Biochemist: The target is a GUN4 domain-containing protein from Cyanophyceae.

Target sequence: MFQNLETLLKAGKWRNADLETWNLMLKLTKREQEGWLRLEDVKNFPRQELRKMDQLWVKYSNGKFGFSVQKQIWLELGGKLDGEYDWNTFTKLGDRVGWRKNGDWLSYNSYTFSTNALSGHLPADRMVGSDYSFLFSRL

Starting minibinder: VDDISAETADDFRRRLIAQAPDPAEARNVLDKLREGRLDDPAVRAELLERAREFLRERNPGARNIDERARRLIRLLRR

Folding the sequences together gives this model.
């Protein structure tokens, strides 16, 4: 399941690796047709597979990228793992990891798909703030 | 109405962001709405229409769709 993701990460193909990561998340939740995760899909996300994707990101980015890097920043900003909607902390996360600039969320094509990006920049922002609280609790 | 909840509002946000041609613009619209600075009537009208579509998908027989959509939009301000 994860061989293509690992190949892309090893090759430094960060944009393709990010797109593959989202595709895997949709496959793992059987949401490929819908193209988005419901709250229940996030709350019940397969922990072992989430951790495997994260481990690959951390390994091949030398600790720069990964869900666990984003989780640590979320916690440092005062984020909780209780699933409560925390817009203020979510916007601070976005600022810190480079999903926002000057108060606006960046278009995907404006992301930095290189290790010159801010720590935690990838995987890209795909969900809402309450999703990250739940997703991070699954790590 | 009673079937419009914070969970429903979160699911609507998820759908808007994941299915938008530009997810960043969907997030910016949601930020502006929450902050009370979504002033463009065309954007507000599109958001309301998307809310109606979402609610019809969840409950095809639902009544009072316009009222429920407006309530959903108000919950997005949280």
């Amino acid at each position: 399941m994860f061989q293509n993701l690992e190949t892309l990460l090893k090759a430094g193909k960060w944009r393709n690796a990010d797109l593959e990561t989202w595709n895997l998340m949709l496959k793992l939740t059987k949401r490929e047709q819908e193209g988005w995760l419901r709250l229940e899909d996030v709350k019940n996300f397969p922990r072992q597979e989430l951790r495997k994707m994260d481990q690959l990101w951390v390994k091949y980015s030398n600790g720069k990228f990964g869900f666990s890097v984003q989780k640590q920043i979320w916690l440092e900003l005062g984020g909780k793992l209780d699933g409560e909607y925390d817009w203020n902390t979510f916007t601070k996360l976005g600022d810190r990891v480079g999903w926002r600039k000057n108060g606006d969320w960046l278009s995907y094509n404006s992301y930095t798909f290189s290790t010159n990006a801010l720590s935690g920049h990838l995987p890209a922002d795909r969900m809402v703030g309450s999703d990250y609280s739940f997703l991070f609790s699954r790590l | 109405v009673d079937d419009i909840s914070a969970e429903t509002a979160d699911d609507f946000r998820r759908r808007l962001i994941a299915q938008a041609p530009d997810p960043a613009e969907a997030r910016n619209v949601l930020d502006k709405l929450r902050e009370g600075r979504l002033d463009d009537p065309a954007v507000r009208a599109e958001l309301l229409e998307r809310a109606r579509e979402f609610l019809r998908e969840r409950n095809p027989g639902a009544r009072n769709i316009d009222e429920r959509a407006r309530r959903l939009i108000r919950l997005l301000r949280r």

Structural biologist: All structures and binding effects here come from computation rather than measurement.

Biochemist: What does A18L+N28I do to the starting binder?

Structural biologist: It is expected to hurt. In helix 1, A18 rests against target W36; in helix 2, N28 touches target D104 and W105 and hydrogen-bonds to the W105 backbone. Isoleucine's side chain cannot make that bond, but the model cannot place this design reliably, so the cause is uncertain. The start remains the parent.

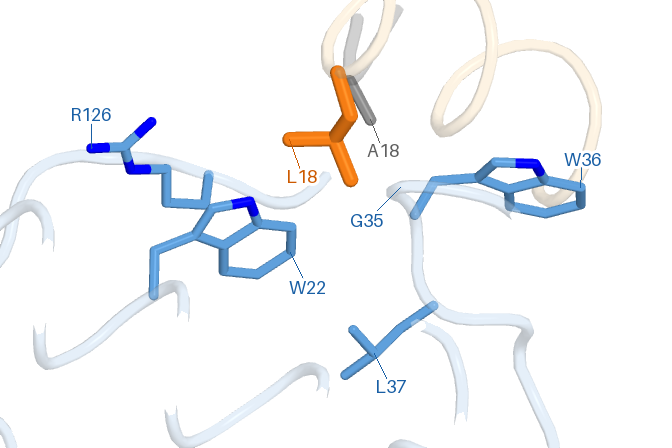
A18L near target W22, W36 and R126, with the old side chain gray, the new one orange and target residues blue. Here and below, any dashes link polar atoms that lie close in one sampled model; the description keeps to bonds found in a majority of the models.

Biochemist: And I17W, in helix 1?

Structural biologist: Predicted binding is essentially unchanged. Isoleucine only grazes target R126, M127 and V128, while tryptophan settles against the latter two. Binder Q19 loses its hydrogen bond to the target's E34 backbone, perhaps offsetting the added packing. The parent stays.

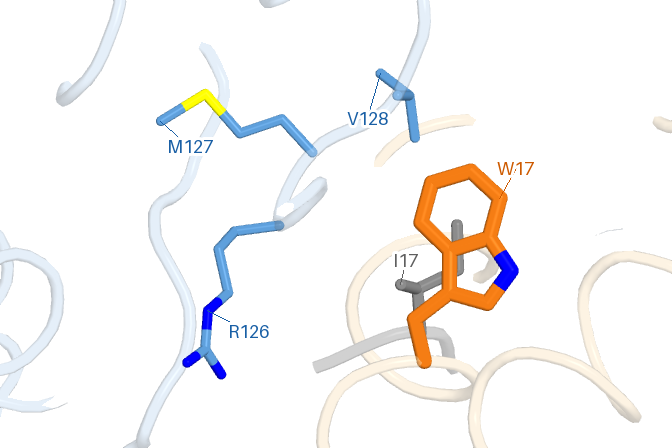
I17W beside target R126, M127 and V128.

Biochemist: What about I17F+R50E?

Structural biologist: The model sees no real difference, so neither is kept. Phenylalanine reaches target V128, and position 50, in helix 3, makes no lasting contact with either charge. An aromatic ring seems tolerated at 17 without being rewarded.

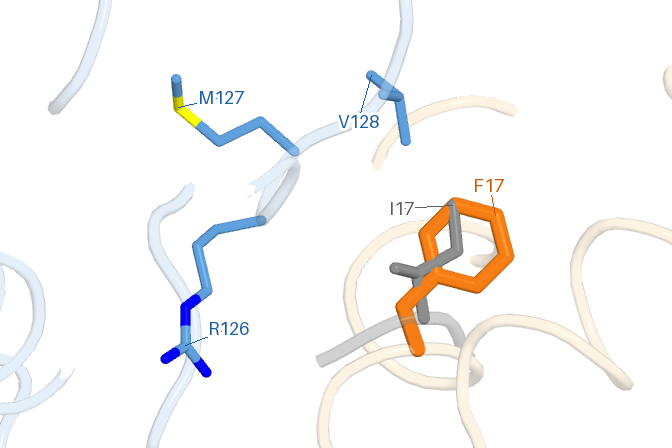
I17F with target R126, M127 and V128.

Biochemist: How does R15Y+A24G fare?

Structural biologist: Predicted binding is much stronger, and this becomes the parent. Like arginine, tyrosine at 15 lies against target W36, but a ring may suit that broad indole better. In helix 2, glycine only brushes target W105 and L106, where alanine packs. Binder R14 also gains a hydrogen bond to the target's L37 backbone. This design alone cannot divide the credit.

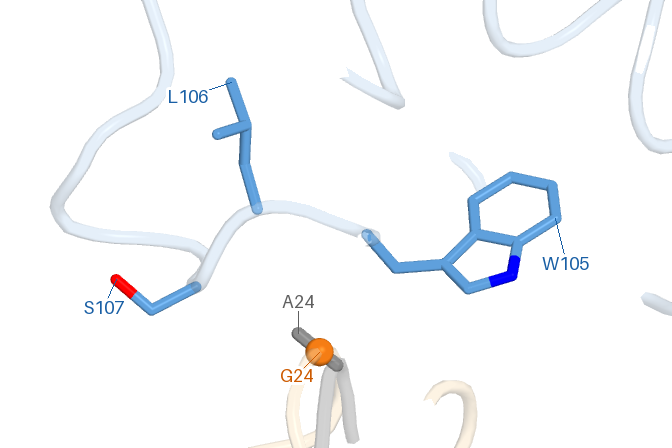
A24G next to target W105, L106 and S107.

Biochemist: What comes of D31E+R78L?

Structural biologist: The pair is expected to hurt and is dropped. The longer acid at 31 gains a salt bridge with target R100 and keeps the hydrogen bond to W105, but loses the one to W87. At the binder's C-terminus, a backbone hydrogen bond to target Y85 also goes. Either loss could outweigh the new bridge.

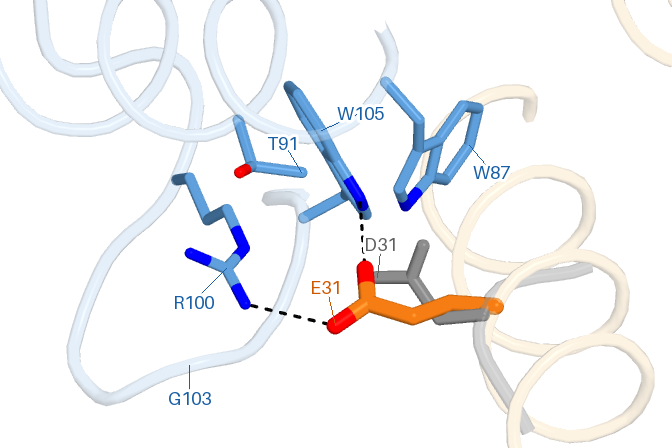
D31E among target W87, R100 and W105.

Biochemist: And Y15V+G24V?

Structural biologist: That design is far less likely to bind, by the model, and has no dependable bound arrangement. Valine might cover target W36 poorly from 15, or crowd target W105 and L106 from 24, but both are guesses. The parent stands.

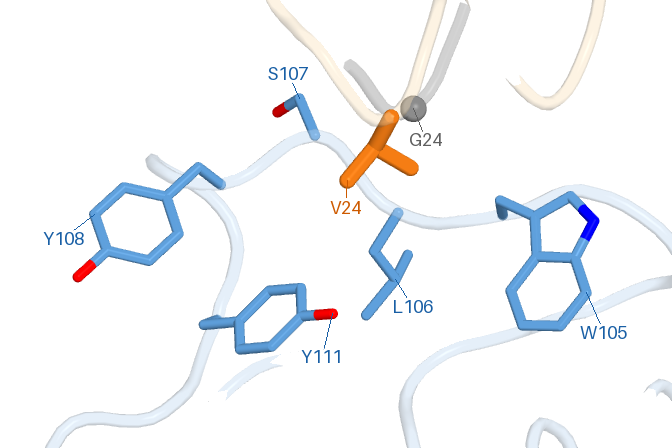
G24V near target W105, L106 and S107.

Biochemist: What happens with Y15F+R50Q?

Structural biologist: Predicted binding is weaker, so both are discarded. Phenylalanine still contacts target W36, and 50 still has no steady partner. However, binder R14 and R27 lose hydrogen bonds to the backbones of target L37 and D125. The tyrosine hydroxyl may matter, though no contact of its own explains why.

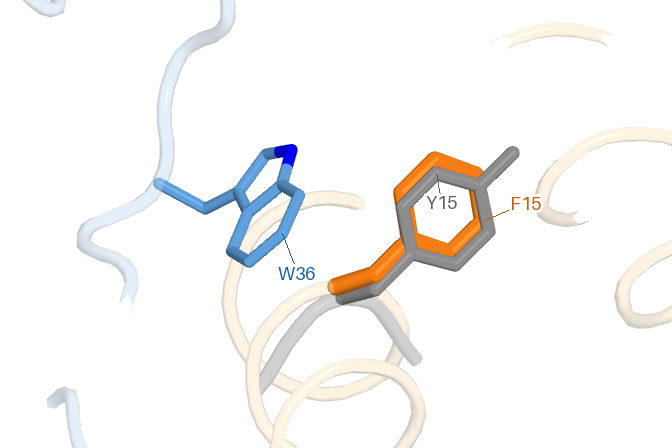
Y15F against target W36.

Biochemist: How about R13L+A18R, both in helix 1?

Structural biologist: They are expected to hurt badly and are not kept. Leucine at 13 retains target V128 but loses Y85. Arginine at 18 adds contact with target W22 and a hydrogen bond to the G35 backbone, yet brings its positive charge close to target R126. Repulsion may contribute, and the same R14 and R27 bonds disappear.

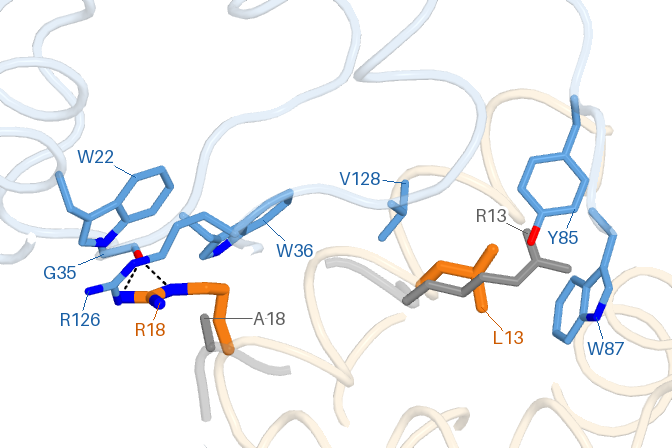
R13L and A18R with target W22, W36, Y85, R126 and V128.

Biochemist: What does D10V+N28V do?

Structural biologist: By the model, it is less likely to bind, so the parent holds. Valine at 10 trades a hydrogen bond to target S130 for packing on L39 and D131. Valine at 28 loses the bond to the target's W105 backbone and hardly reaches that residue. Both sites plausibly need polar groups.

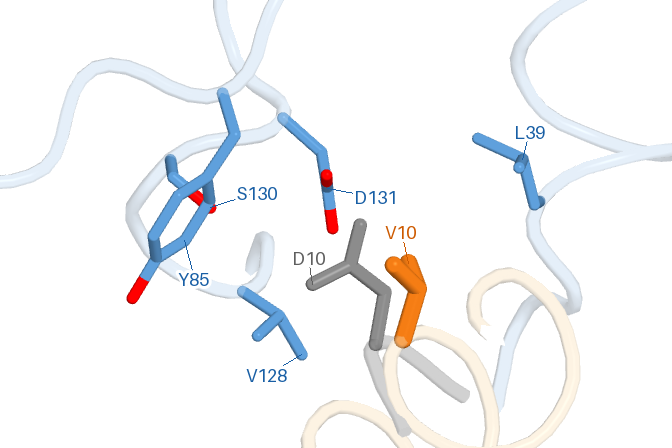
D10V near target L39, S130 and D131.

Biochemist: And D10E+R58I?

Structural biologist: This pair is expected to help, giving a new parent. Glutamate keeps the hydrogen bond to target S130, despite lying near negatively charged D131. In helix 3, isoleucine packs against target W36 where arginine has no steady contact, and binder E57 gains a hydrogen bond to the same tryptophan. Enclosing W36 is an attractive explanation, but neither mutation is isolated.

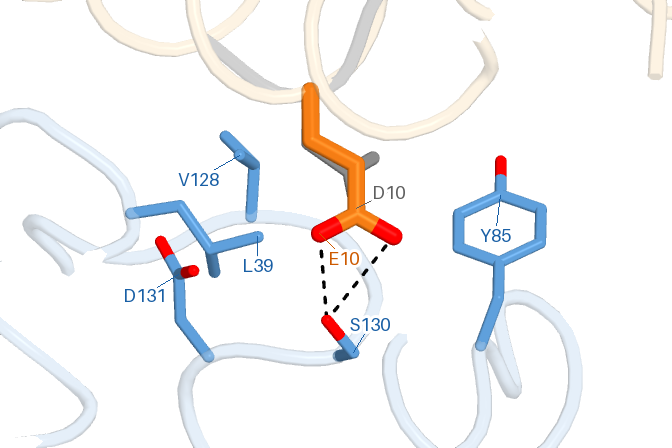
D10E beside target S130 and D131.

Biochemist: What about E7A+P23S?

Structural biologist: Predicted binding is much weaker, and the parent stays. Alanine at 7, in helix 1, loses glutamate's packing against target L39, and binder R14 loses its hold on target L37. Serine at 23, at the start of helix 2, merely skims target L106.

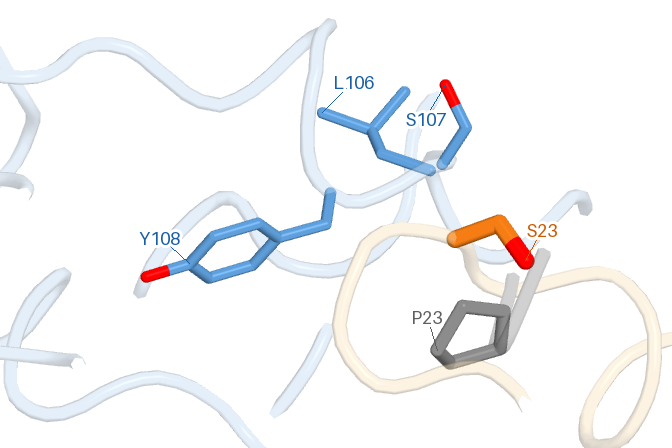
P23S near target L106, S107 and Y108.

Biochemist: And P23S by itself?

Structural biologist: Predicted binding is stronger, so this becomes the parent. Neither proline nor serine touches the target consistently, so contacts do not explain the gain. The result does point to E7A as the source of the previous loss, probably because alanine cannot reach target L39.

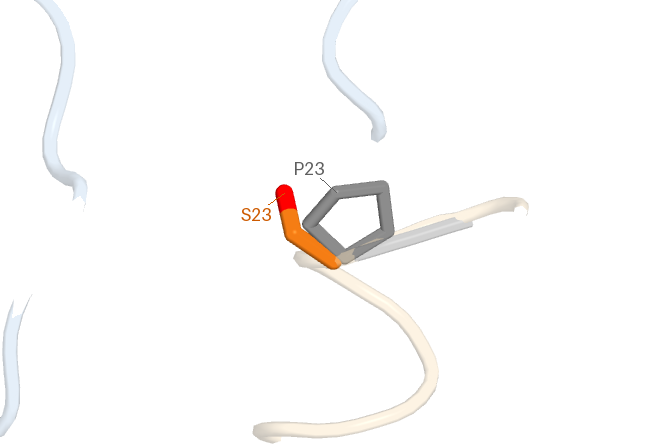
P23S, with no target residue close enough to be drawn.

Biochemist: How does A18I fare?

Structural biologist: It is expected to hurt, so alanine stays. Isoleucine touches target W22 and R126 as well as W36, but more contact need not mean a better fit. Since every design with a larger residue at 18 fares worse, I infer that the space suits a small one.

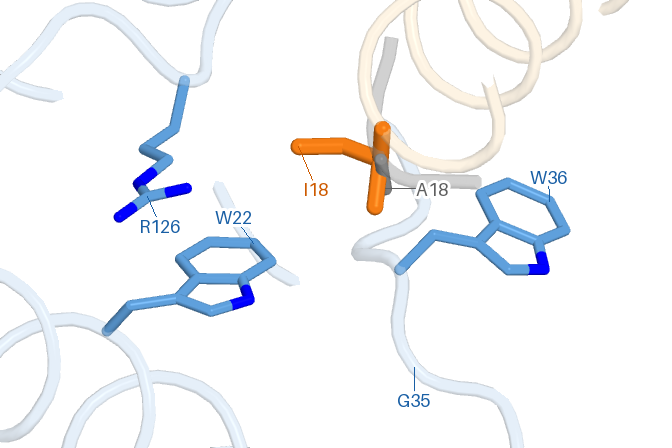
A18I among target W22, W36 and R126.

Biochemist: What does E35Q do in helix 2?

Structural biologist: It leaves predicted binding about the same and is not adopted. Glutamate has no regular partner and glutamine only grazes target W87, so this charge seems to matter little.

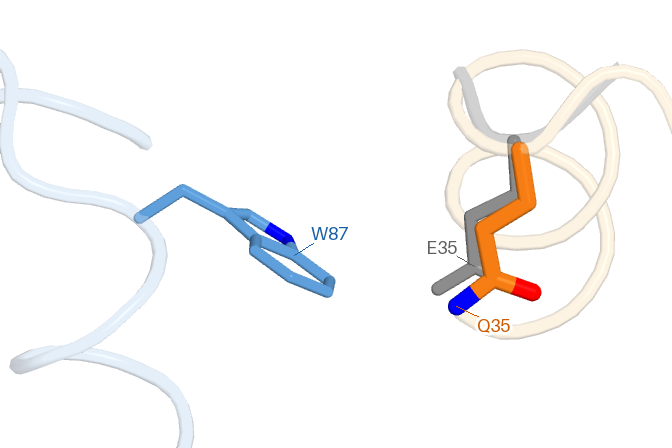
E35Q near target W87.

Biochemist: And the reversion Y15R?

Structural biologist: The binder becomes far less likely to bind, by the model, so tyrosine stays. Arginine still touches target W36, but binder R14 loses both its packing and its backbone hydrogen bond at target L37. This isolates position 15 and suggests that tyrosine supplies much of the earlier gain, perhaps by helping to seat helix 1.

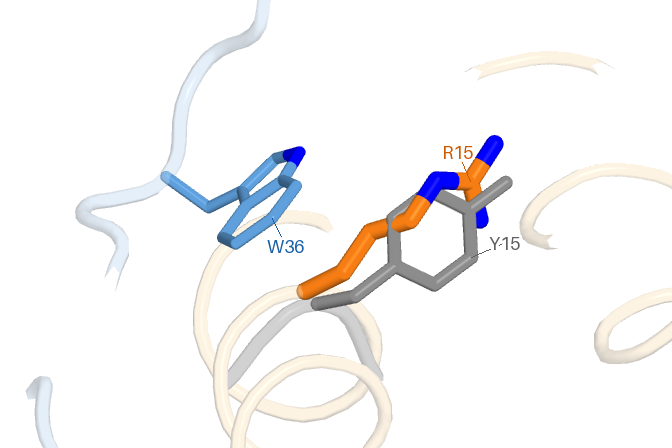
Y15R against target W36.

Biochemist: What comes of E10D+I17A?

Structural biologist: It is expected to hurt considerably and is dropped. The shorter acid loses target S130, while alanine at 17 gains contact with target M127. Binder Q19 and R27 also lose hydrogen bonds to the backbones of target E34 and M127. Aspartate reaches S130 in earlier parents, so length alone is an incomplete explanation.

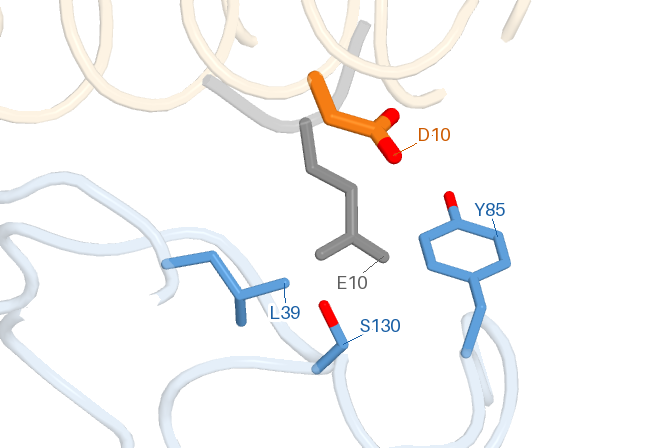
E10D with target L39, Y85 and S130.

Biochemist: How about E10M+Q19L?

Structural biologist: Predicted binding is far weaker, leaving the parent in place. Methionine packs on target V128 instead of hydrogen-bonding to S130, and leucine at 19 gives up the bond to the target's E34 backbone. Binder R14 loses target L37 too. Nonpolar side chains seem poor substitutes here, though the blame cannot be divided.

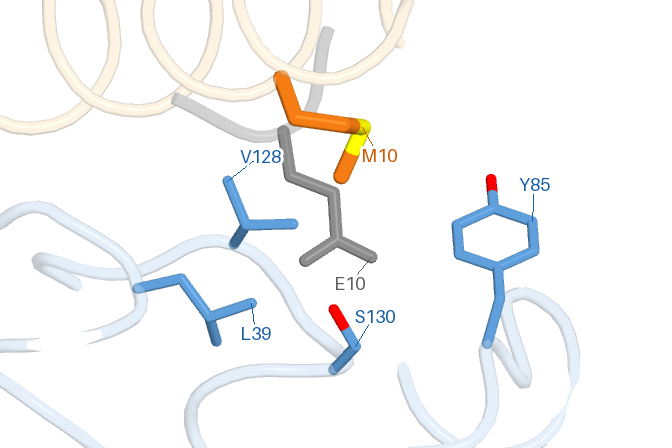
E10M near target V128 and S130.

Biochemist: Which design is best overall?

Structural biologist: The one carrying D10E+R15Y+P23S+A24G+R58I. Its predicted binding is much stronger than the start's, and its interface is modelled with confidence.

Final sequence: VDDISAETAEDFRRYLIAQAPDSGEARNVLDKLREGRLDDPAVRAELLERAREFLREINPGARNIDERARRLIRLLRR

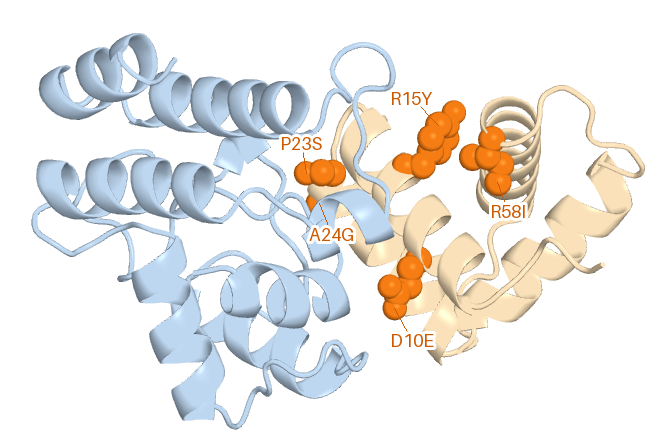
The final complex, with the target pale blue, the binder pale orange and side chains that differ from the start as orange spheres.

Biochemist: So what does this target want from a binder?

Structural biologist: The predictions favor surrounding target W36 with binder Y15, a small A18, and F54, E57 and I58 from helix 3. Tyrosine at 15 has the clearest support. Nearby, they favor E7 reaching target L39, and polar residues at 10 and 19 bonding to target S130 and the E34 backbone. Binder R14 and R27 form salt bridges with target D131 and D125, though neither is varied.

Along helix 2, the favored design has N28 bonding to the target's W105 backbone and D31 bonding to target W87 and W105. Serine is preferred to proline at 23, while glycine at 24 is carried along without separate evidence.

The predictions argue against bulk at 18, arginine at 15, alanine at 7, and trading hydrogen-bonding side chains for nonpolar ones at 10, 19 or 28, although those trades appear only in paired mutations.